# Fitting a minibinder to a Rieske domain

A tryptophan sits beside a proline in a short helical stretch of our target, a Rieske domain-containing protein from the Sulfolobaceae. Together with neighbouring aromatic and acidic residues, it makes up the site for a 76-residue helical minibinder. The structures and binding effects described here may be plausible, but all are computed and none is measured.

Target sequence: MMKENILKLKKNEVPRNSMVEFYFPAQKPWERKPVLIINYKGNFFALEAFCSHNGLSLEDGFITDDGKIVCPWHGSVFDIKSGKVIDGPAKRDLKVYKIEDNGEELIIYD

Starting binder: MSLREARDVYRAAYVTPMLIEALEENGGSLEELLFALSRARYHLRKISKYESRDARETKEYIREFIAFLEREIGKH

Predicted complex (target, then binder):
């Protein structure tokens, strides 16, 4: 689809057990939608980058051993695989973006 | 532009449409306008040192939003 917006990354841009905020390409800076790319135990996931409670970035939070992310600001907890809110003041699930691993690169679809 | 600058600038840039959407959904009360103004000023200050094209465009975009908020607040 010619209107589909994509982001391509090298796997080494997201170290194991880390999460990094990236931006879908767009003409104007304010149109570049943020996306959080998560490397959880070698598996990659793509979620909405801003906490649904306060709109602040999730990148500075942390990944739990059981596959959750914890917002650094007020401690909201989200499931990495589904984006579902697990705990905390956040009430809305995070959007999940489609992500593909072609062996060399990660491809994320908006 | 460095990776740090890009992150700061694009984060600041995207916050503006988020704040606009929130104001539209919640009716734009004085409390909400003041909160949006505080957030917009914070992000403008954070990126003030950057001089790339994207940084300059983003600062101008945020300044326009701040001007809008100040006008709306002045109506109260």
């Amino acid at each position: 689809m010619m209107k589909e917006n994509i982001l391509k990354l090298k796997k080494n841009e997201v170290p194991r057990n880390s999460m990094v905020e990236f931006y879908f390409p767009a003409q104007k800076p304010w149109e570049r939608k943020p996306v959080l790319i998560i490397n959880y135990k070698g598996n990659f996931f793509a979620l909405e980058a801003f906490c649904s409670h306060n709109g602040l970035s999730l990148e500075d939070g942390f990944i739990t051993d059981d596959g959750k992310i914890v917002c650094p600001w007020h401690g909201s907890v989200f499931d990495i695989k589904s984006g579902k809110v697990i705990d905390g003041p956040a009430k809305r699930d995070l959007k999940v973006y489609k992500i593909e691993d072609n062996g060399e690169e990660l491809i994320i679809y908006d | 532009m460095s990776l740090r600058e890009a992150r700061d600038v694009y984060r600041a840039a995207y916050v503006t449409p988020m704040l606009i959407e929130a104001l539209e959904e919640n009716g734009g009360s004085l409390e909400e306008l003041l909160f949006a103004l505080s957030r917009a000023r914070y992000h403008l200050r954070k990126i003030s040192k950057y001089e790339s094209r994207d940084a300059r465009e983003t600062k101008e975009y945020i300044r326009e939003f701040i001007a809008f908020l100040e006008r709306e607040i002045g109506k109260h």

In the starting model, the binder's first helix makes most of the contacts, and its third helix meets the target's Pro29 and Trp30. Each round makes one substitution in the parent sequence, meaning the best design so far.

## Aspartate 54 to leucine

Does changing aspartate 54 to leucine reduce the binder's affinity? Yes, predicted affinity decreases.

Asp54, in the binder's third helix, rests against the target's Pro29. Leucine might look like a natural partner for a proline ring, but the variant cannot be placed on the target with confidence, so there are no dependable new contacts to explain the loss. Aspartate stays.

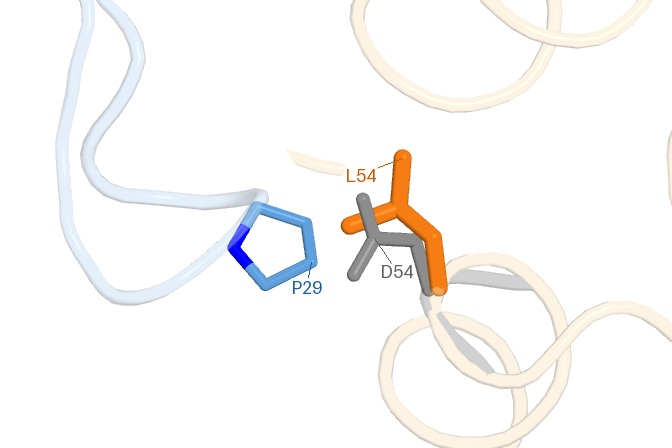
Aspartate 54 to leucine near the target's Pro29, with the variant laid onto the earlier design's pose; close-ups show the old side chain in gray, the new one in orange and target residues in blue. Here and below, any dashes link polar atoms that lie close in one sampled model; some don't hold up in repeat predictions, and the text doesn't count them.

## Leucine 3 to tyrosine

Does the leucine 3 to tyrosine variant gain or lose affinity? It is predicted to gain.

Leu3, at the start of the first helix, has no lasting contact with the target. Tyrosine lies against the target's Val20 and forms a hydrogen bond to the backbone of Glu21. A ring tipped with a hydroxyl probably suits this strand, which offers both greasy surface and polar backbone. Tyr3 joins the parent sequence.

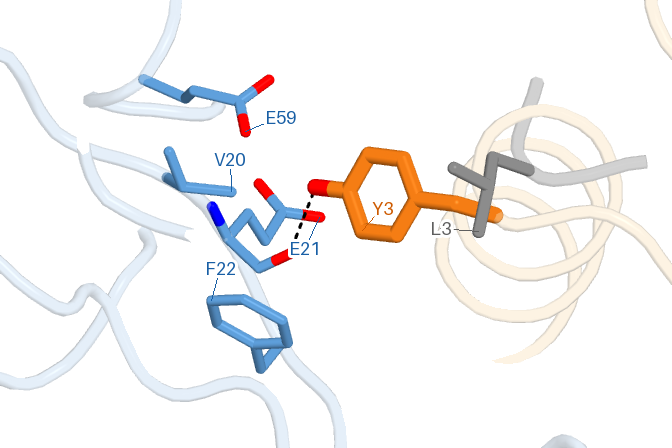
Leucine 3 to tyrosine, with the target's Val20, Glu21, Phe22 and Glu59.

## Glycine 74 to alanine

How is binding affected by changing glycine 74 to alanine? Negatively, the prediction says.

Neither residue makes a steady target contact from this spot at the end of the third helix. Elsewhere, the binder's Tyr14 picks up the target's Arg32, while the binder's Pro17 loses touch with Trp30. These distant shifts offer no clear explanation. Glycine is kept.

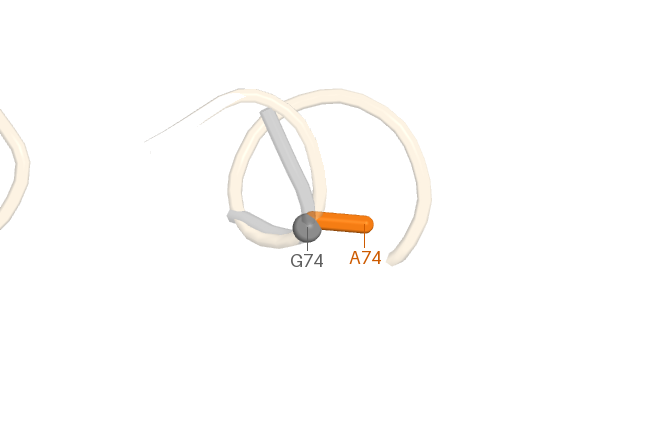
Glycine 74 to alanine, with the old binder laid onto the new pose and no target residue near enough to draw.

## Alanine 13 to glutamine

After changing alanine 13 to glutamine, does binding go down? Yes, predicted binding falls sharply.

Ala13, in the first helix, tucks its methyl group against the target's Pro29 and Trp30. With glutamine, the model finds no reliable binding arrangement. A longer, polar side chain probably cannot fit where the helix comes so close to these rings. Alanine remains.

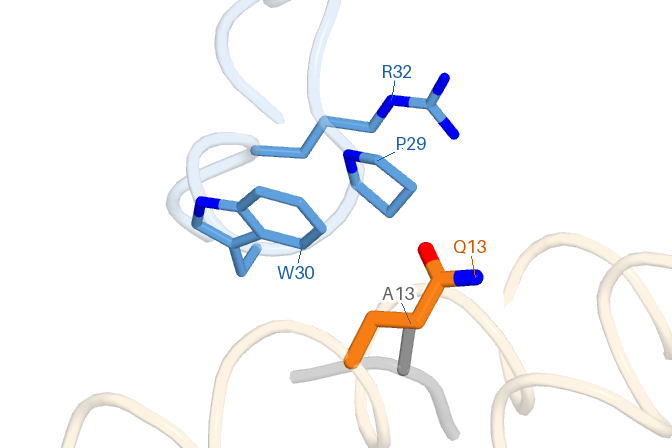
Alanine 13 to glutamine, with the target's Pro29, Trp30 and Arg32.

## Aspartate 54 to serine

Is aspartate 54 to serine expected to enhance or reduce affinity? It is expected to reduce it greatly.

Serine is small and polar, yet like leucine it leaves the binder's placement uncertain. Both replacements remove a negative charge, so the carboxylate may matter, although Asp54's contact with the target's Pro29 does not show why. The parent sequence is unchanged.

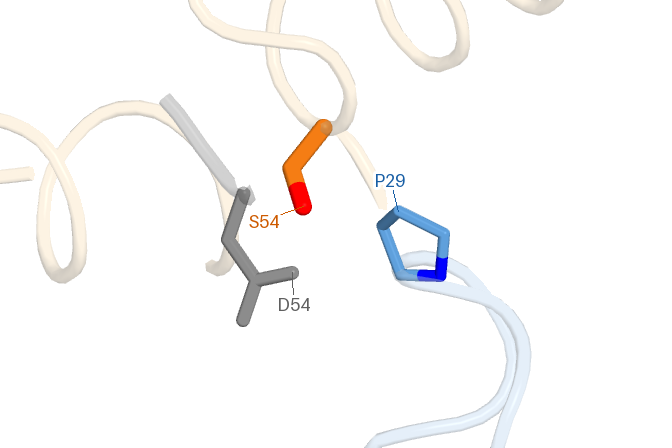
Aspartate 54 to serine beside the target's Pro29.

## Methionine 18 to isoleucine

Would one expect the methionine 18 to isoleucine variant to bind less well than the parent sequence? Yes, it is predicted to bind more weakly.

From the first helix, Met18 reaches the target's Phe50 and Gly55. Isoleucine keeps only Phe50, and the binder's Tyr14 trades Phe50 for Arg32. The shorter, branched side chain may follow these target loops less easily than flexible methionine, which is retained.

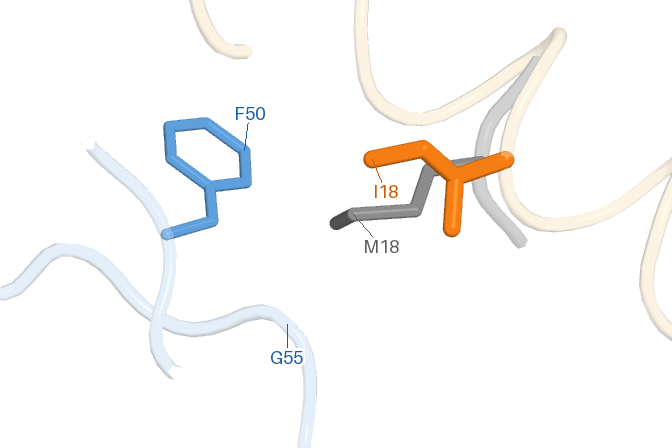
Methionine 18 to isoleucine, with the target's Phe50 and Gly55.

## Proline 17 to lysine

Does changing proline 17 to lysine reduce affinity? No, predicted affinity rises substantially.

Both residues lie against the target's Trp30, and the binder's Met18 actually loses its contact with Phe50, so the contacts alone do not explain the gain. Proline lacks the backbone NH that a helix uses for hydrogen bonding, and replacing it may steady the first helix. Lysine's long chain is also a reasonable partner for an indole ring. Lys17 is carried forward alongside Tyr3.

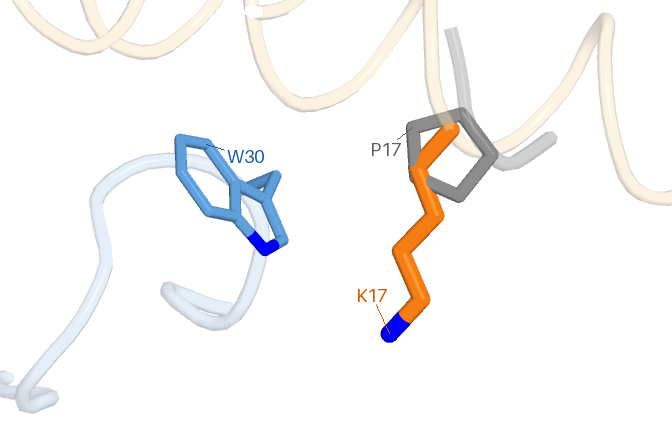
Proline 17 to lysine beside the target's Trp30.

## Tyrosine 3 to arginine

Does the tyrosine 3 to arginine variant gain or lose affinity? Neither; predicted affinity is about the same.

In the current parent sequence, Tyr3 touches the target's Val20 and Phe22 and forms hydrogen bonds with Glu59 and the Glu21 backbone. Arginine merely grazes Val20, so the even result is hard to explain from contacts. Perhaps a positive charge near the target's glutamates compensates. Tyrosine stays, though it is evidently not the only option.

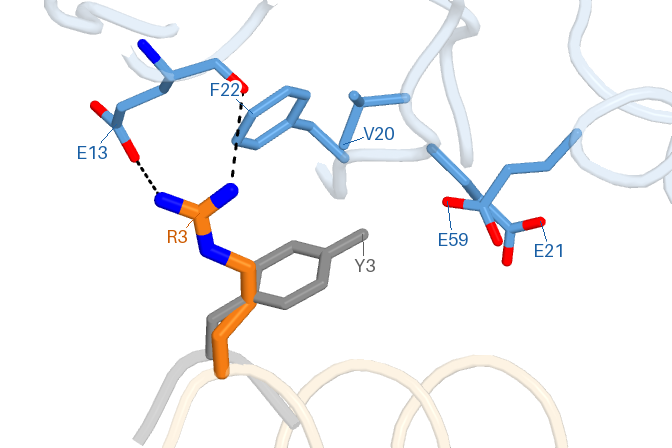
Tyrosine 3 to arginine, with the target's Glu13, Val20, Glu21, Phe22 and Glu59.

## Lysine 17 to arginine

How is binding affected by changing lysine 17 to arginine? Hardly at all, in the model.

Arginine only brushes the target's Trp30, where lysine settles against it. This fits the idea that the earlier gain comes from removing proline, though the positive charge that lysine and arginine share could also contribute. Lys17 is kept.

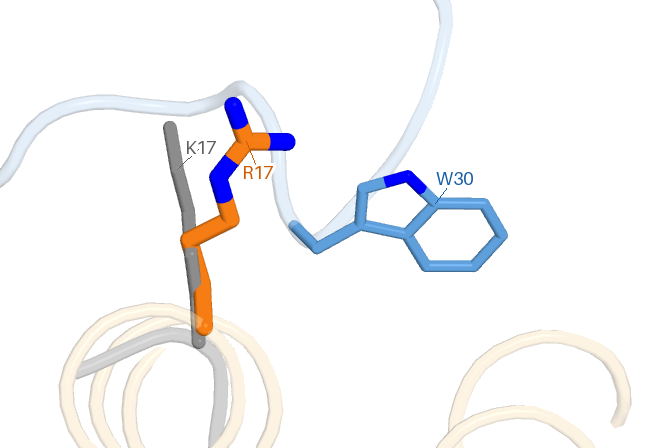
Lysine 17 to arginine beside the target's Trp30.

## Arginine 11 to methionine

After changing arginine 11 to methionine, does binding go down? Yes, computed binding drops steeply.

Arg11, in the first helix, forms salt bridges with the target's Glu21, Glu59 and Asp60, plus a hydrogen bond to Ser57. Methionine replaces all this with a contact to Phe50, and the binder's Tyr3 loses its hydrogen bond to Glu59. The acidic cluster is left without its main positive partner, which probably explains the drop. Arg11 stays.

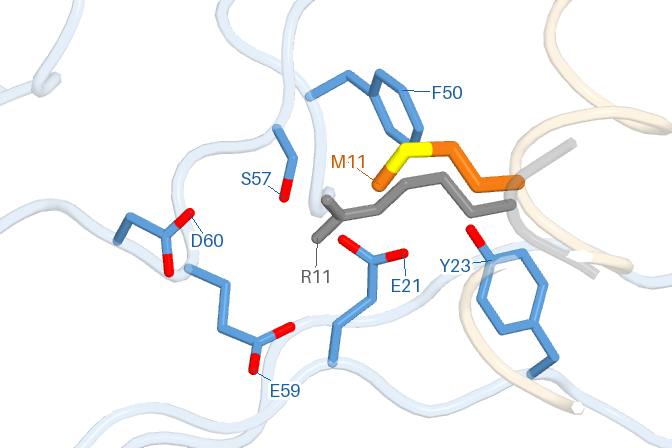
Arginine 11 to methionine, with the target's Glu21, Tyr23, Phe50, Ser57, Glu59 and Asp60.

## Arginine 7 to glutamate

Is arginine 7 to glutamate expected to enhance or reduce affinity? It is expected to reduce it.

One helical turn before Arg11, the binder's Arg7 forms a salt bridge with the target's Glu59. Glutamate instead puts a negative charge close to Glu21 and Glu59. The binder gains contacts from Tyr14 to Lys33 and from Met18 to Phe50, but these apparently cannot offset swapping attraction for repulsion. The substitution is dropped.

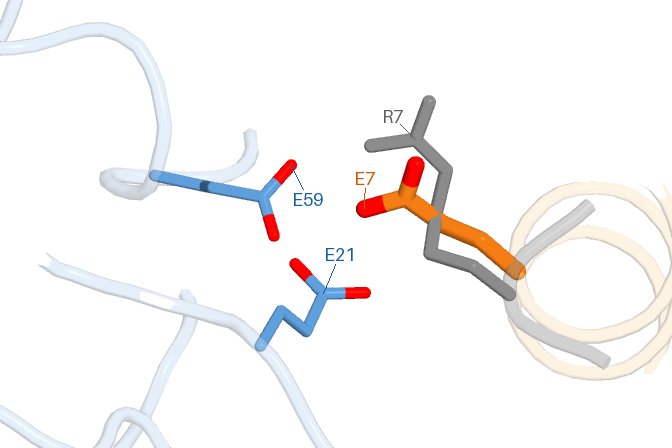
Arginine 7 to glutamate, with the target's Glu21 and Glu59.

## Arginine 11 to isoleucine

Would one expect the arginine 11 to isoleucine variant to bind less well than the parent sequence? Yes, its predicted binding is much weaker.

Isoleucine has no charge or side-chain hydrogen bond to offer the acidic cluster that Arg11 engages, and the model no longer settles on a trustworthy pose. As with methionine, the lost polar network is the likely cause. Arginine remains.

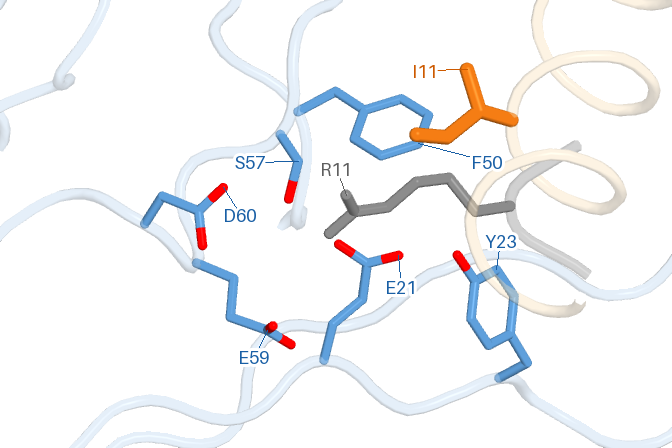
Arginine 11 to isoleucine, with the target's Glu21, Tyr23, Phe50, Ser57, Glu59 and Asp60.

## Glutamate 57 to aspartate

Does changing the binder's glutamate 57 to aspartate reduce affinity? No, predicted affinity seems steady.

Glu57, in the third helix, just skims the target's Lys28, Pro29 and Trp30. The shorter aspartate skims only Pro29 and Trp30. With the charge preserved and the contacts so light, there is probably little to lose. The parent sequence keeps glutamate.

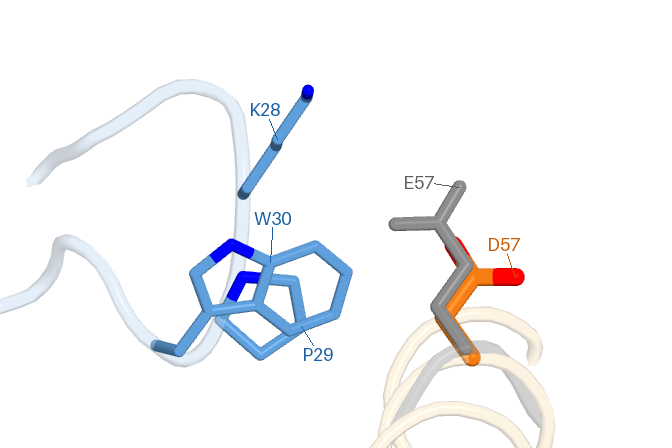
Glutamate 57 to aspartate, with the target's Lys28, Pro29 and Trp30.

## Arginine 11 to leucine

Does the arginine 11 to leucine variant gain or lose affinity? It is predicted to lose a great deal.

Leucine leans on the target's Phe50 but gives up arginine's salt bridges and hydrogen bond. The binder's Tyr3 also loses its hold on Phe22 and the Glu21 backbone. Leucine is comfortable in helices, so the trouble is more likely the missing polar contacts than the fold. Arg11 is retained.

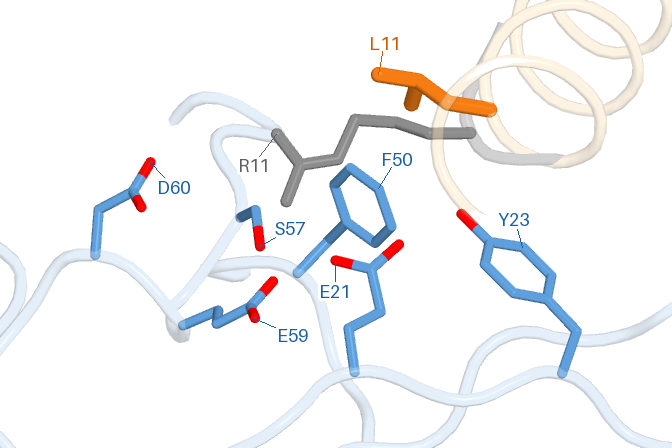
Arginine 11 to leucine, with the target's Glu21, Tyr23, Phe50, Ser57, Glu59 and Asp60.

## Arginine 11 to threonine

How is binding affected by changing arginine 11 to threonine? Very negatively, according to the prediction.

Threonine forms a hydrogen bond with the target's Glu21 and touches Phe50. Nearby, the binder's Tyr14 moves from Phe50 to Lys33, Met18 regains Phe50, and Tyr3 leaves Phe22. Polarity alone seems insufficient, since a short, neutral side chain cannot span the acidic cluster as arginine does. The parent sequence stands.

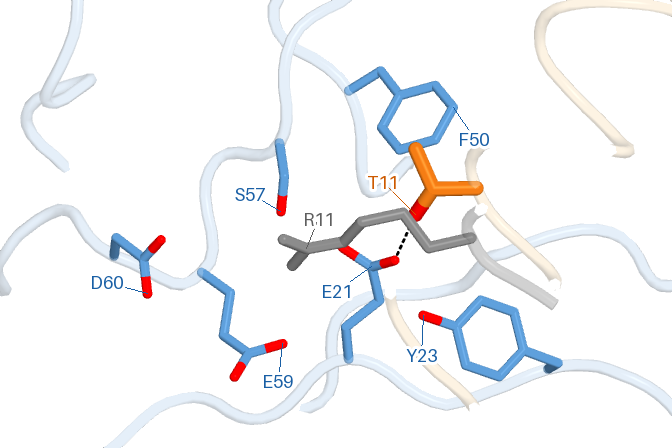
Arginine 11 to threonine, with the target's Glu21, Tyr23, Phe50, Ser57, Glu59 and Asp60.

## Arginine 7 to tyrosine

After changing arginine 7 to tyrosine, does binding go down? Yes, modelled binding falls a long way.

Tyrosine presses against the target's Glu21 and Glu59 but cannot replace the salt bridge. Although the binder's Met18 regains Phe50, Tyr3 loses Val20, Phe22 and its hydrogen bond to the Glu21 backbone. The bulky ring may dislodge Tyr3, which could explain why it fares even worse than glutamate. Arg7 stays.

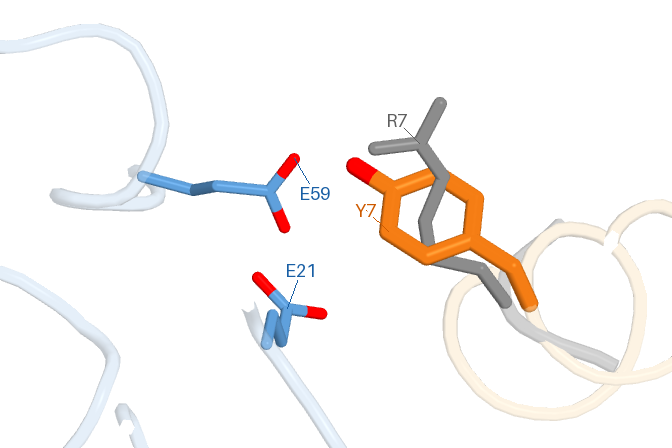
Arginine 7 to tyrosine, with the target's Glu21 and Glu59.

## What this target wants from a binder

The best design carries two substitutions, leucine 3 to tyrosine and proline 17 to lysine. It is predicted to bind far better than the starting binder, with a confidently modelled interface.

Final binder: MSYREARDVYRAAYVTKMLIEALEENGGSLEELLFALSRARYHLRKISKYESRDARETKEYIREFIAFLEREIGKH

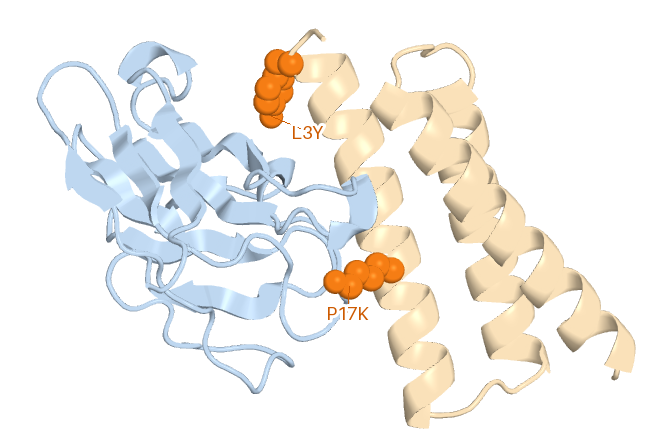
The final complex, with the target in pale blue, the binder in pale orange and the side chains that differ from the start as orange spheres.

Above all, the predictions favor long, positive side chains facing the target's acidic cluster. The binder's Arg11 engages Glu21, Glu59, Asp60 and Ser57, while Arg7 adds a salt bridge to Glu59. Beside them, tyrosine or arginine does better than leucine at binder position 3.

Around the target's Pro29 and Trp30, the predictions favor a small alanine at binder position 13, lysine or arginine at 17, and aspartate at 54, while 57 accepts either acidic residue. The remaining contacts come from positions that were never varied: the binder's Tyr10 meets Tyr23, Pro29 and Arg32, Tyr14 meets Pro34 and Phe50, Val15 meets Phe50, and Tyr61 meets Trp30.

On the same computed evidence, the things to avoid in the binder are neutral residues at 11, an acid or a bulky ring at 7, a long polar side chain at 13, proline at 17, and leucine or serine at 54. Met18 and Gly74 are also preferred to the replacements tried, even though neither holds a steady target contact in the final model.